Minibinder edits against a SUEL-type lectin domain-containing protein

The target was a SUEL-type lectin domain-containing protein from Araneoidea.

Target sequence: MRTEAIVCAPERRELALLTGTLRTFQVHACDGNDLQIECWPNTVINIYLAQYGRQVPSHQLCPPEGVTDGDLAMLNDTTDCLSTHALRTVEESCRDQRICNVKTSPQTFGYDPCPGVRKYAEVAYKCRPSE

Starting binder sequence: NDLPESIREILEMYKNREPPTEEDFERQGEELIEAIEEAKRREFASEEERRRYLEAAYMAQNAMQEMWQEYLRRRRRQ

All structures and binding effects described here were computed, and none was measured.

With R75Y/R76T present, the binder's hold on the target was predicted to loosen sharply. In the binder's third helix, R75 had formed a salt bridge with target E38, while R76 only grazed target Q36. The candidate could not be placed reliably on the target. Losing the charge pair was a plausible cause, though the edits were not separated.

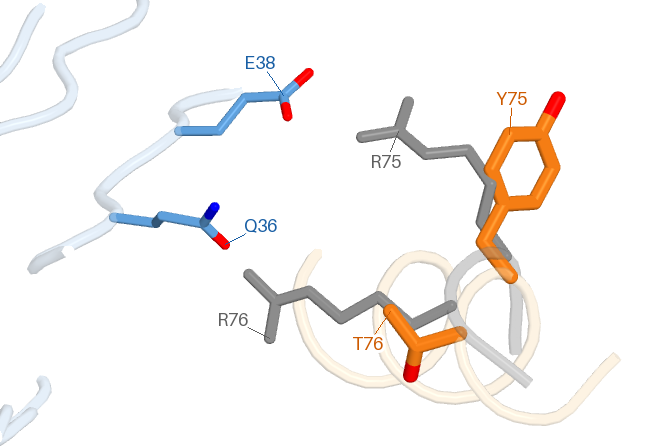
R75Y/R76T laid onto the earlier pose near target Q36 and E38, with old side chains gray, new ones orange and target residues blue. In every panel, a dashed line is a polar contact in that particular model; the text follows the consensus of the predictions, so the two can differ.

Bearing W68Y/Q69F, the binder was predicted to bind less strongly. In the third helix, W68 had lain against target E38, C39, W40 and P41 and hydrogen-bonded to the E38 backbone. Q69 had rested on target F25 and hydrogen-bonded to target Y125. The new pose was uncertain, but tyrosine offers a smaller ring and phenylalanine lacks a polar group, so either edit could have mattered.

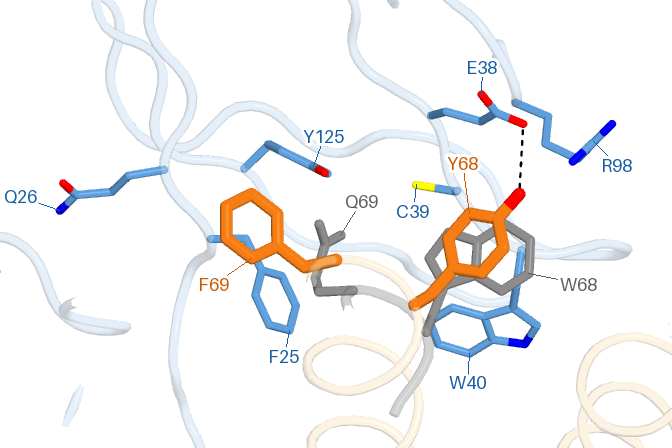
W68Y/Q69F with target residues including F25, E38, W40 and Y125.

Against the target, E26Q/L72Q made for a much worse binder in the prediction. Binder E26, in the second helix, had met target P41 and made a backbone hydrogen bond with target N42, while binder L72 leaned on target E38. No dependable pose emerged to show whether removing the charge or making the leucine site polar mattered more.

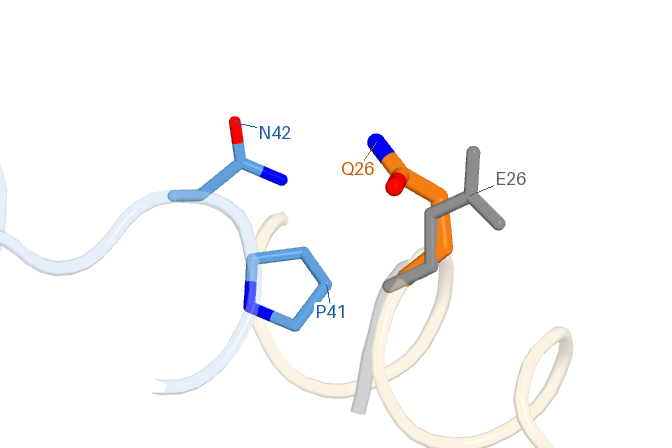
E26Q beside target P41 and N42.

With E30K/Y58W in place, the predicted hold stayed about the same, and the starting design remained the current lead. Lysine at binder position 30 skimmed target N42 just as glutamate had. In the third helix, Y58 had brushed target T21 and L22, and tryptophan settled more fully against L22 without an overall gain for the pair.

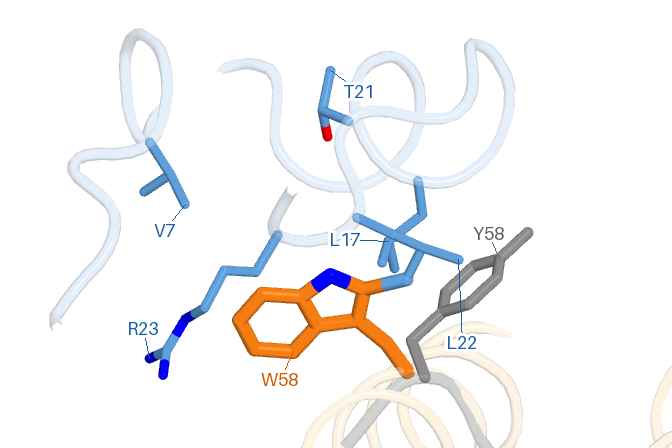
Y58W with the old binder laid onto the new pose, near target T21, L22 and R23.

Bearing M64L alone, the binder bound less strongly in the model. M64, in the third helix, had rested against W40 in a target loop, and the leucine version had no reliable pose. Both side chains are hydrophobic, which suggested that methionine's reach and flexibility suited the tryptophan ring better than a branched shape.

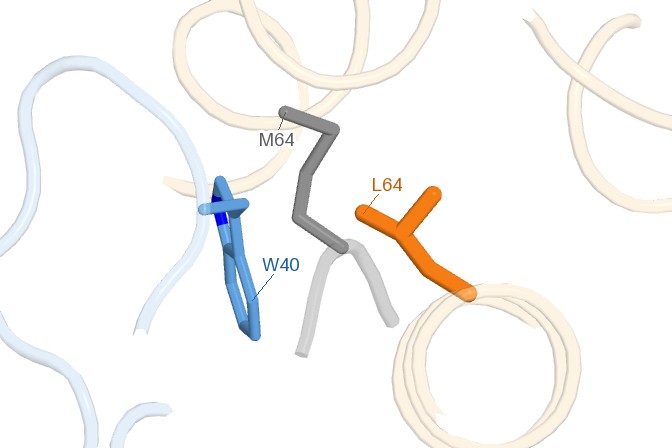
M64L next to target W40.

W68I made for a far worse predicted binder, and its placement was uncertain. Isoleucine has neither the broad ring that had covered target E38 through P41 nor a side-chain hydrogen-bond donor to offer the E38 backbone. This single edit showed that the tryptophan mattered in its own right, probably for its shape and polar group together.

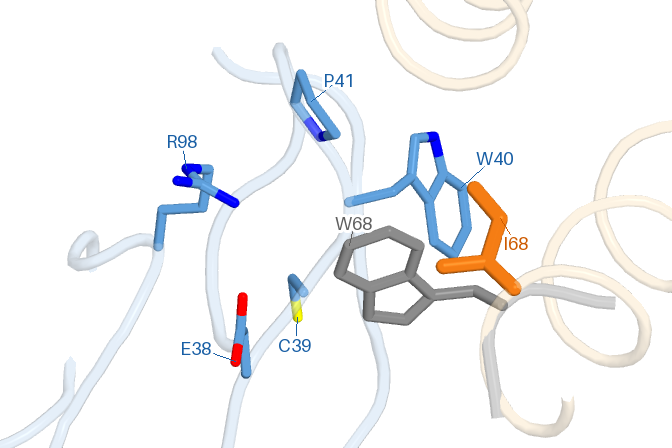
W68I laid onto the earlier pose, with target E38, C39, W40 and P41.

Once I36E/E55R was introduced, the hold was predicted to loosen. Binder I36, in the second helix, had lightly met target P129, and binder E55 had no consistent partner. A charge beside the nonpolar proline might have been unfavorable, but these sparse contacts and an unresolved new pose left the loss unexplained.

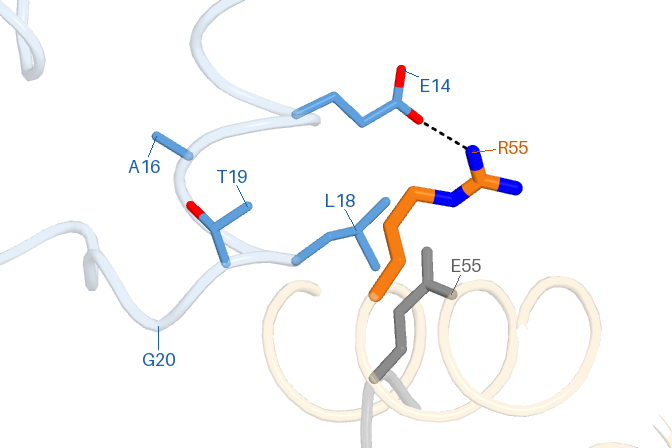
E55R near target E14, L18 and T19.

Carrying N62Q/Q65E, the binder was expected to bind less strongly. In the third helix, N62 had hydrogen-bonded to the backbone of target T21 and R23. Q65 had bonded to the R23 backbone and lain against target F25 and W40. The candidate's pose was uncertain. A longer amide at 62 could have upset the bonding geometry, or an acid at 65 could have fitted poorly among aromatic rings.

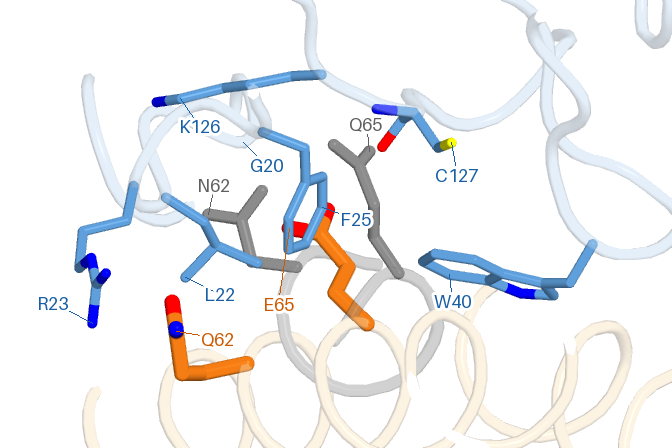
N62Q/Q65E with target residues including L22, R23, F25 and W40.

E30Q/R75F made for a worse binder in the calculation, again without a trustworthy pose. Binder E30 had been only marginally in contact with target N42, whereas R75 had paired with target E38. Phenylalanine cannot form that salt bridge, making it the likelier cause, though this remained an inference.

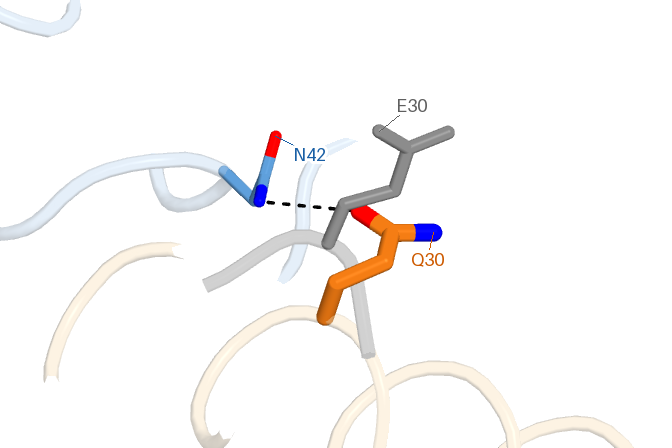
E30Q beside target N42.

With I7L/E30R present, the predicted hold tightened, and this candidate became the current lead. Position 7, in the binder's first helix, had no lasting target contact before or after, and R30 only skimmed target N42, as E30 had. Elsewhere, binder Y58 settled against target L22 while binder Q61 left it. The edited residues' own contacts did not explain the gain.

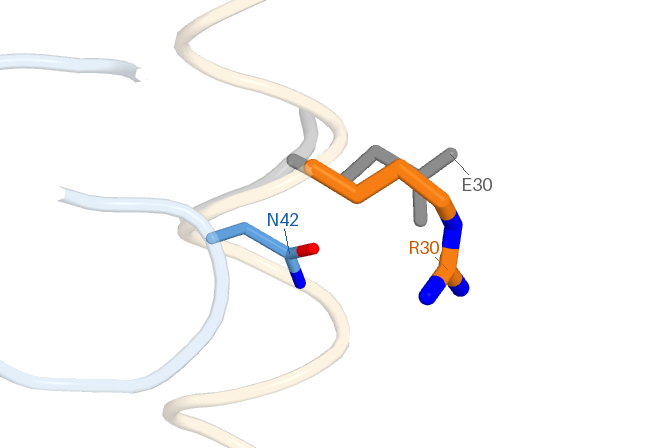
E30R beside target N42.

Bearing E5R/M64L, the binder was predicted to bind less strongly than the current lead. Binder position 5 stayed clear of the target, and L64 still met target W40. The pose shifted, however, bringing binder I36, L54 and Y58 against target L18, E14 and T21, respectively. These added contacts brought no net benefit, consistent with leucine being a poorer fit at 64.

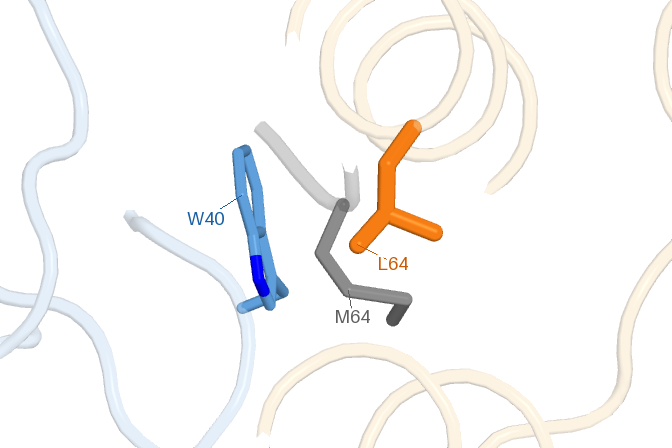
M64L, from the E5R/M64L candidate, next to target W40.

A57L/M64L made for a much worse modelled binder, with no reliable placement. Binder A57, in the third helix, had made no persistent target contact, while M64 had lain against target W40. Extra bulk at 57 might have compounded the cost already seen for M64L, but A57L was not tried alone.

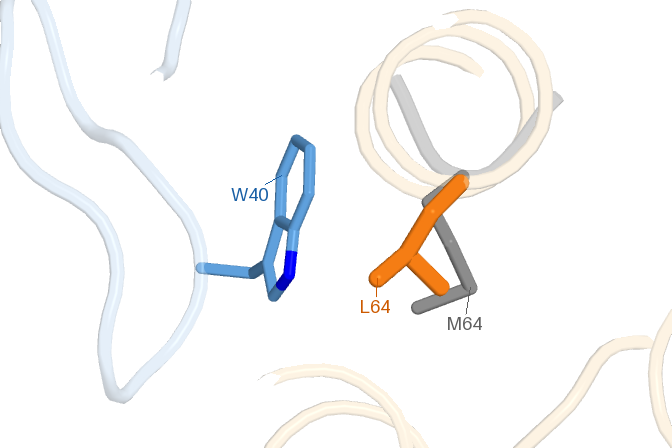
M64L laid onto the earlier pose at target W40.

With E37R present, the hold was predicted to stay about level. In the second helix, E37 had lacked a regular partner, and the arginine formed a salt bridge with target E131. Binder Q61 also regained target L22. A charge pair at the target chain's end may have been too exposed or mobile to add much, and the edit was not kept.

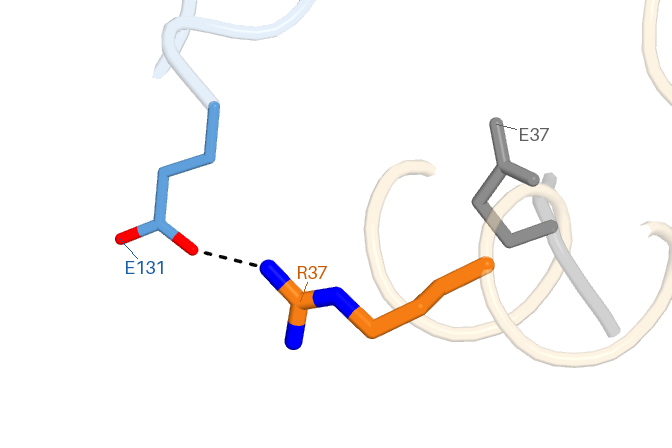
E37R with target E131.

Carrying I36L/R75E, the binder bound less strongly in the prediction. Leucine at binder position 36 sat more firmly against target P129 than isoleucine had, but E75 lost the salt bridge to target E38 and found no other partner. Replacing an attractive charge with a like one probably outweighed the closer nonpolar contact.

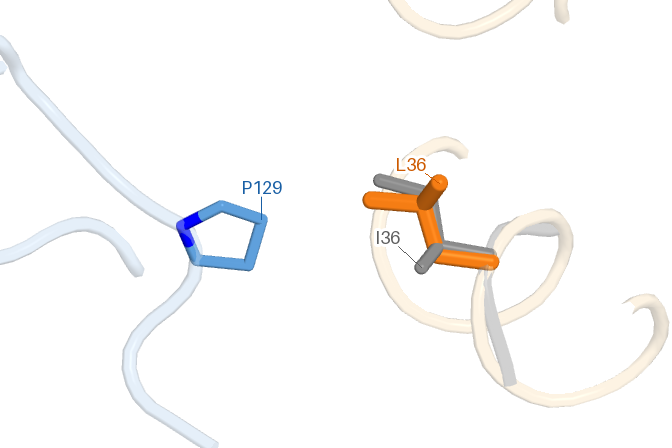
I36L with the old binder laid onto the new pose, beside target P129.

L32R/Q65G made for a far better predicted binder and became the current lead. In the second helix, R32 lay against target P129 as L32 had. In the previous lead, binder Q65 had contacted target F25, W40 and K126 and hydrogen-bonded to the backbone of target C127, whereas glycine merely brushed F25 and W40. Binder Q61 now reached target L22 and W40, binder L54 met target E14, and binder I33 lost target P129. Removing the side chain at 65 may have let the helix seat better, although neither edit was isolated.

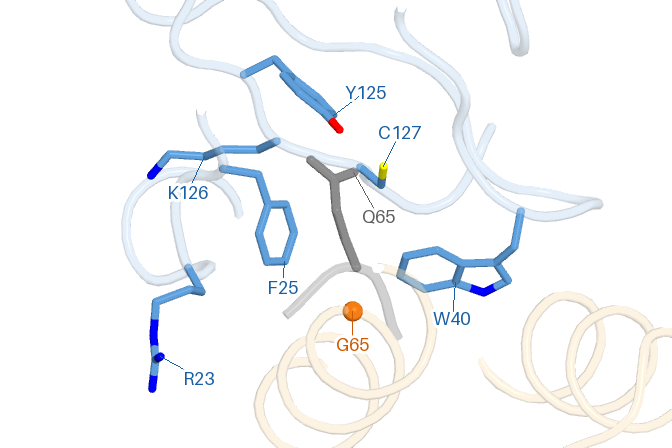
Q65G with target residues including F25, W40, K126 and C127.

With R32I added, the predicted hold tightened further, and this candidate took over as the current lead. Binder I32 made only slight contact with target P129, less than arginine had, so the contacts did not account for the improvement. The result did show that arginine was unnecessary there, which pointed indirectly to Q65G in the preceding gain.

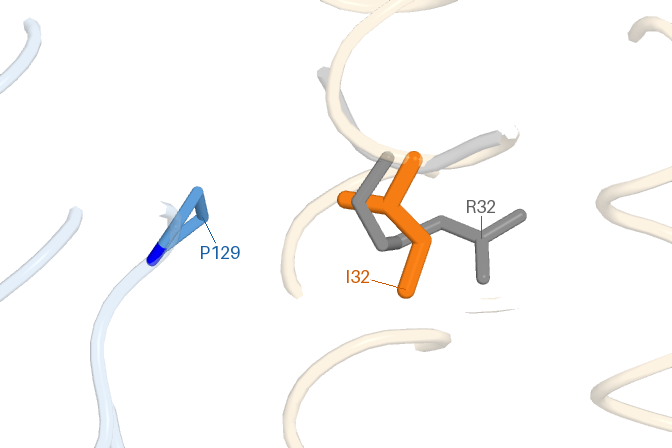
R32I beside target P129.

Bearing Y58A/L72F, the binder was expected to bind far less strongly. In the current lead, binder Y58 was nestled among target L15, L18, T19, L22 and P129. Alanine only grazed target L18, T21 and L22, and binder L54 also lost target L18. Binder F72 pressed more closely on target E38 than leucine had, but binder R50 came near the like-charged target R13. Emptying the largely hydrophobic site around Y58 was the most plausible cause.

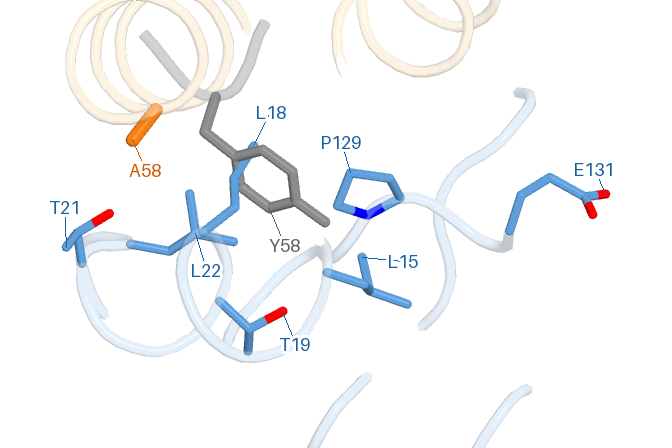
Y58A with target residues including L15, L18, T19, L22 and P129.

N62Y alone made for a much worse binder in the model. Binder N62 had hydrogen-bonded to the backbone of target T21 and R23 and rested on target L22. Tyrosine gave these up and simply leaned against R23, while binder Y58 lost target L15. The small amide apparently suited this exposed backbone in a way the bulky ring did not.

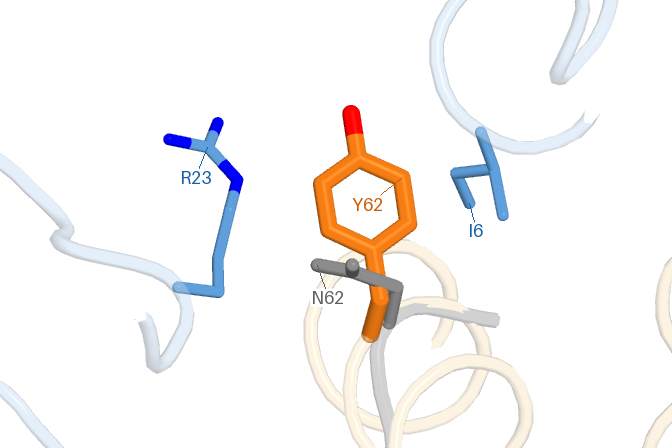
N62Y with the old binder laid onto the new pose, near target I6 and R23.

With N62Y/Q69E present, the predicted hold was about the same as that of the current lead, which stayed in place. Binder Y62 again lacked the backbone hydrogen bonds but now lay against target L22 as well as R23. Binder E69 kept its contact with target F25 and traded the hydrogen bond to target Y125 for a salt bridge with R23, while binder W68 gained F25. Compared with N62Y alone, Q69E recovered the loss, possibly through that new charge pair.

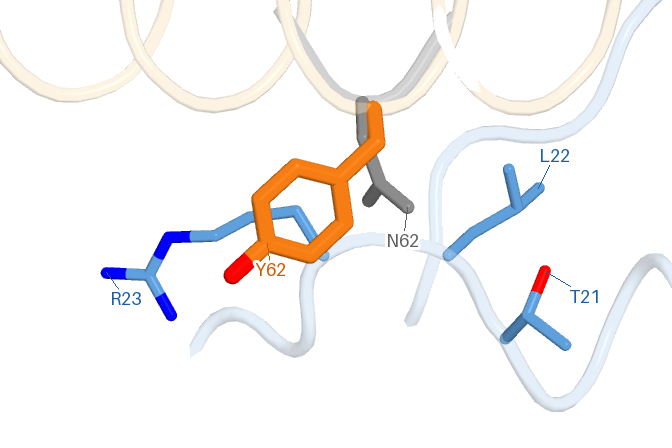
N62Y, from the N62Y/Q69E candidate, with target T21, L22 and R23.

The best design overall carried I7L/E30R/L32I/Q65G relative to the start. It was predicted to bind far better than the starting design, and its modelled interface was confident.

Final binder sequence: NDLPESLREILEMYKNREPPTEEDFERQGREIIEAIEEAKRREFASEEERRRYLEAAYMAQNAMGEMWQEYLRRRRRQ

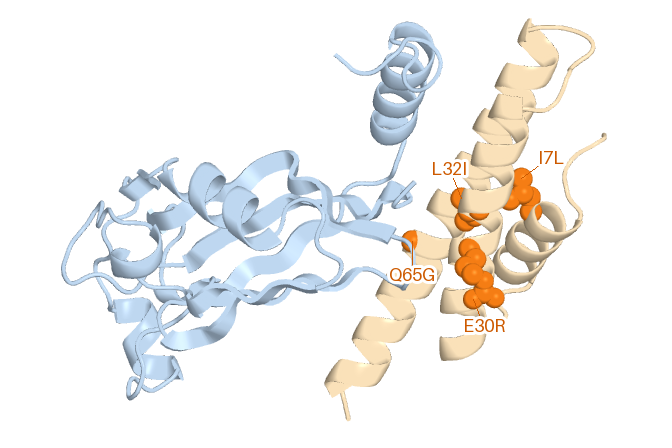
The final complex, with the target pale blue, the binder pale orange and the side chains that differ from the start as orange spheres.

The predictions favored an interface carried mainly by the binder's third helix. They favored tryptophan at 68 across target E38, C39 and W40, flexible methionine at 64 against target W40, and a large aromatic at 58 among target L15, L18 and L22. Glycine at 65 accompanied the largest gain, and in the final design binder Q61 reached target W40 and the C127 backbone. From the second helix, binder F25 and E26 met the target's W40 to N42 loop, and isoleucine was preferred to arginine at 32.

Among polar contacts, the predictions favored asparagine at binder 62 for the backbone of target T21 and R23, and arginine at 75 for target E38, though position 75 was only edited in pairs. Binder E66 paired with target R23, and Q69 bonded to target Y125. The changes to avoid were leucine at 64, smaller side chains at 58 or 68, loss of the positive charge at 75, and tyrosine at 62 without Q69E. An extra salt bridge to target E131 offered no clear predicted benefit.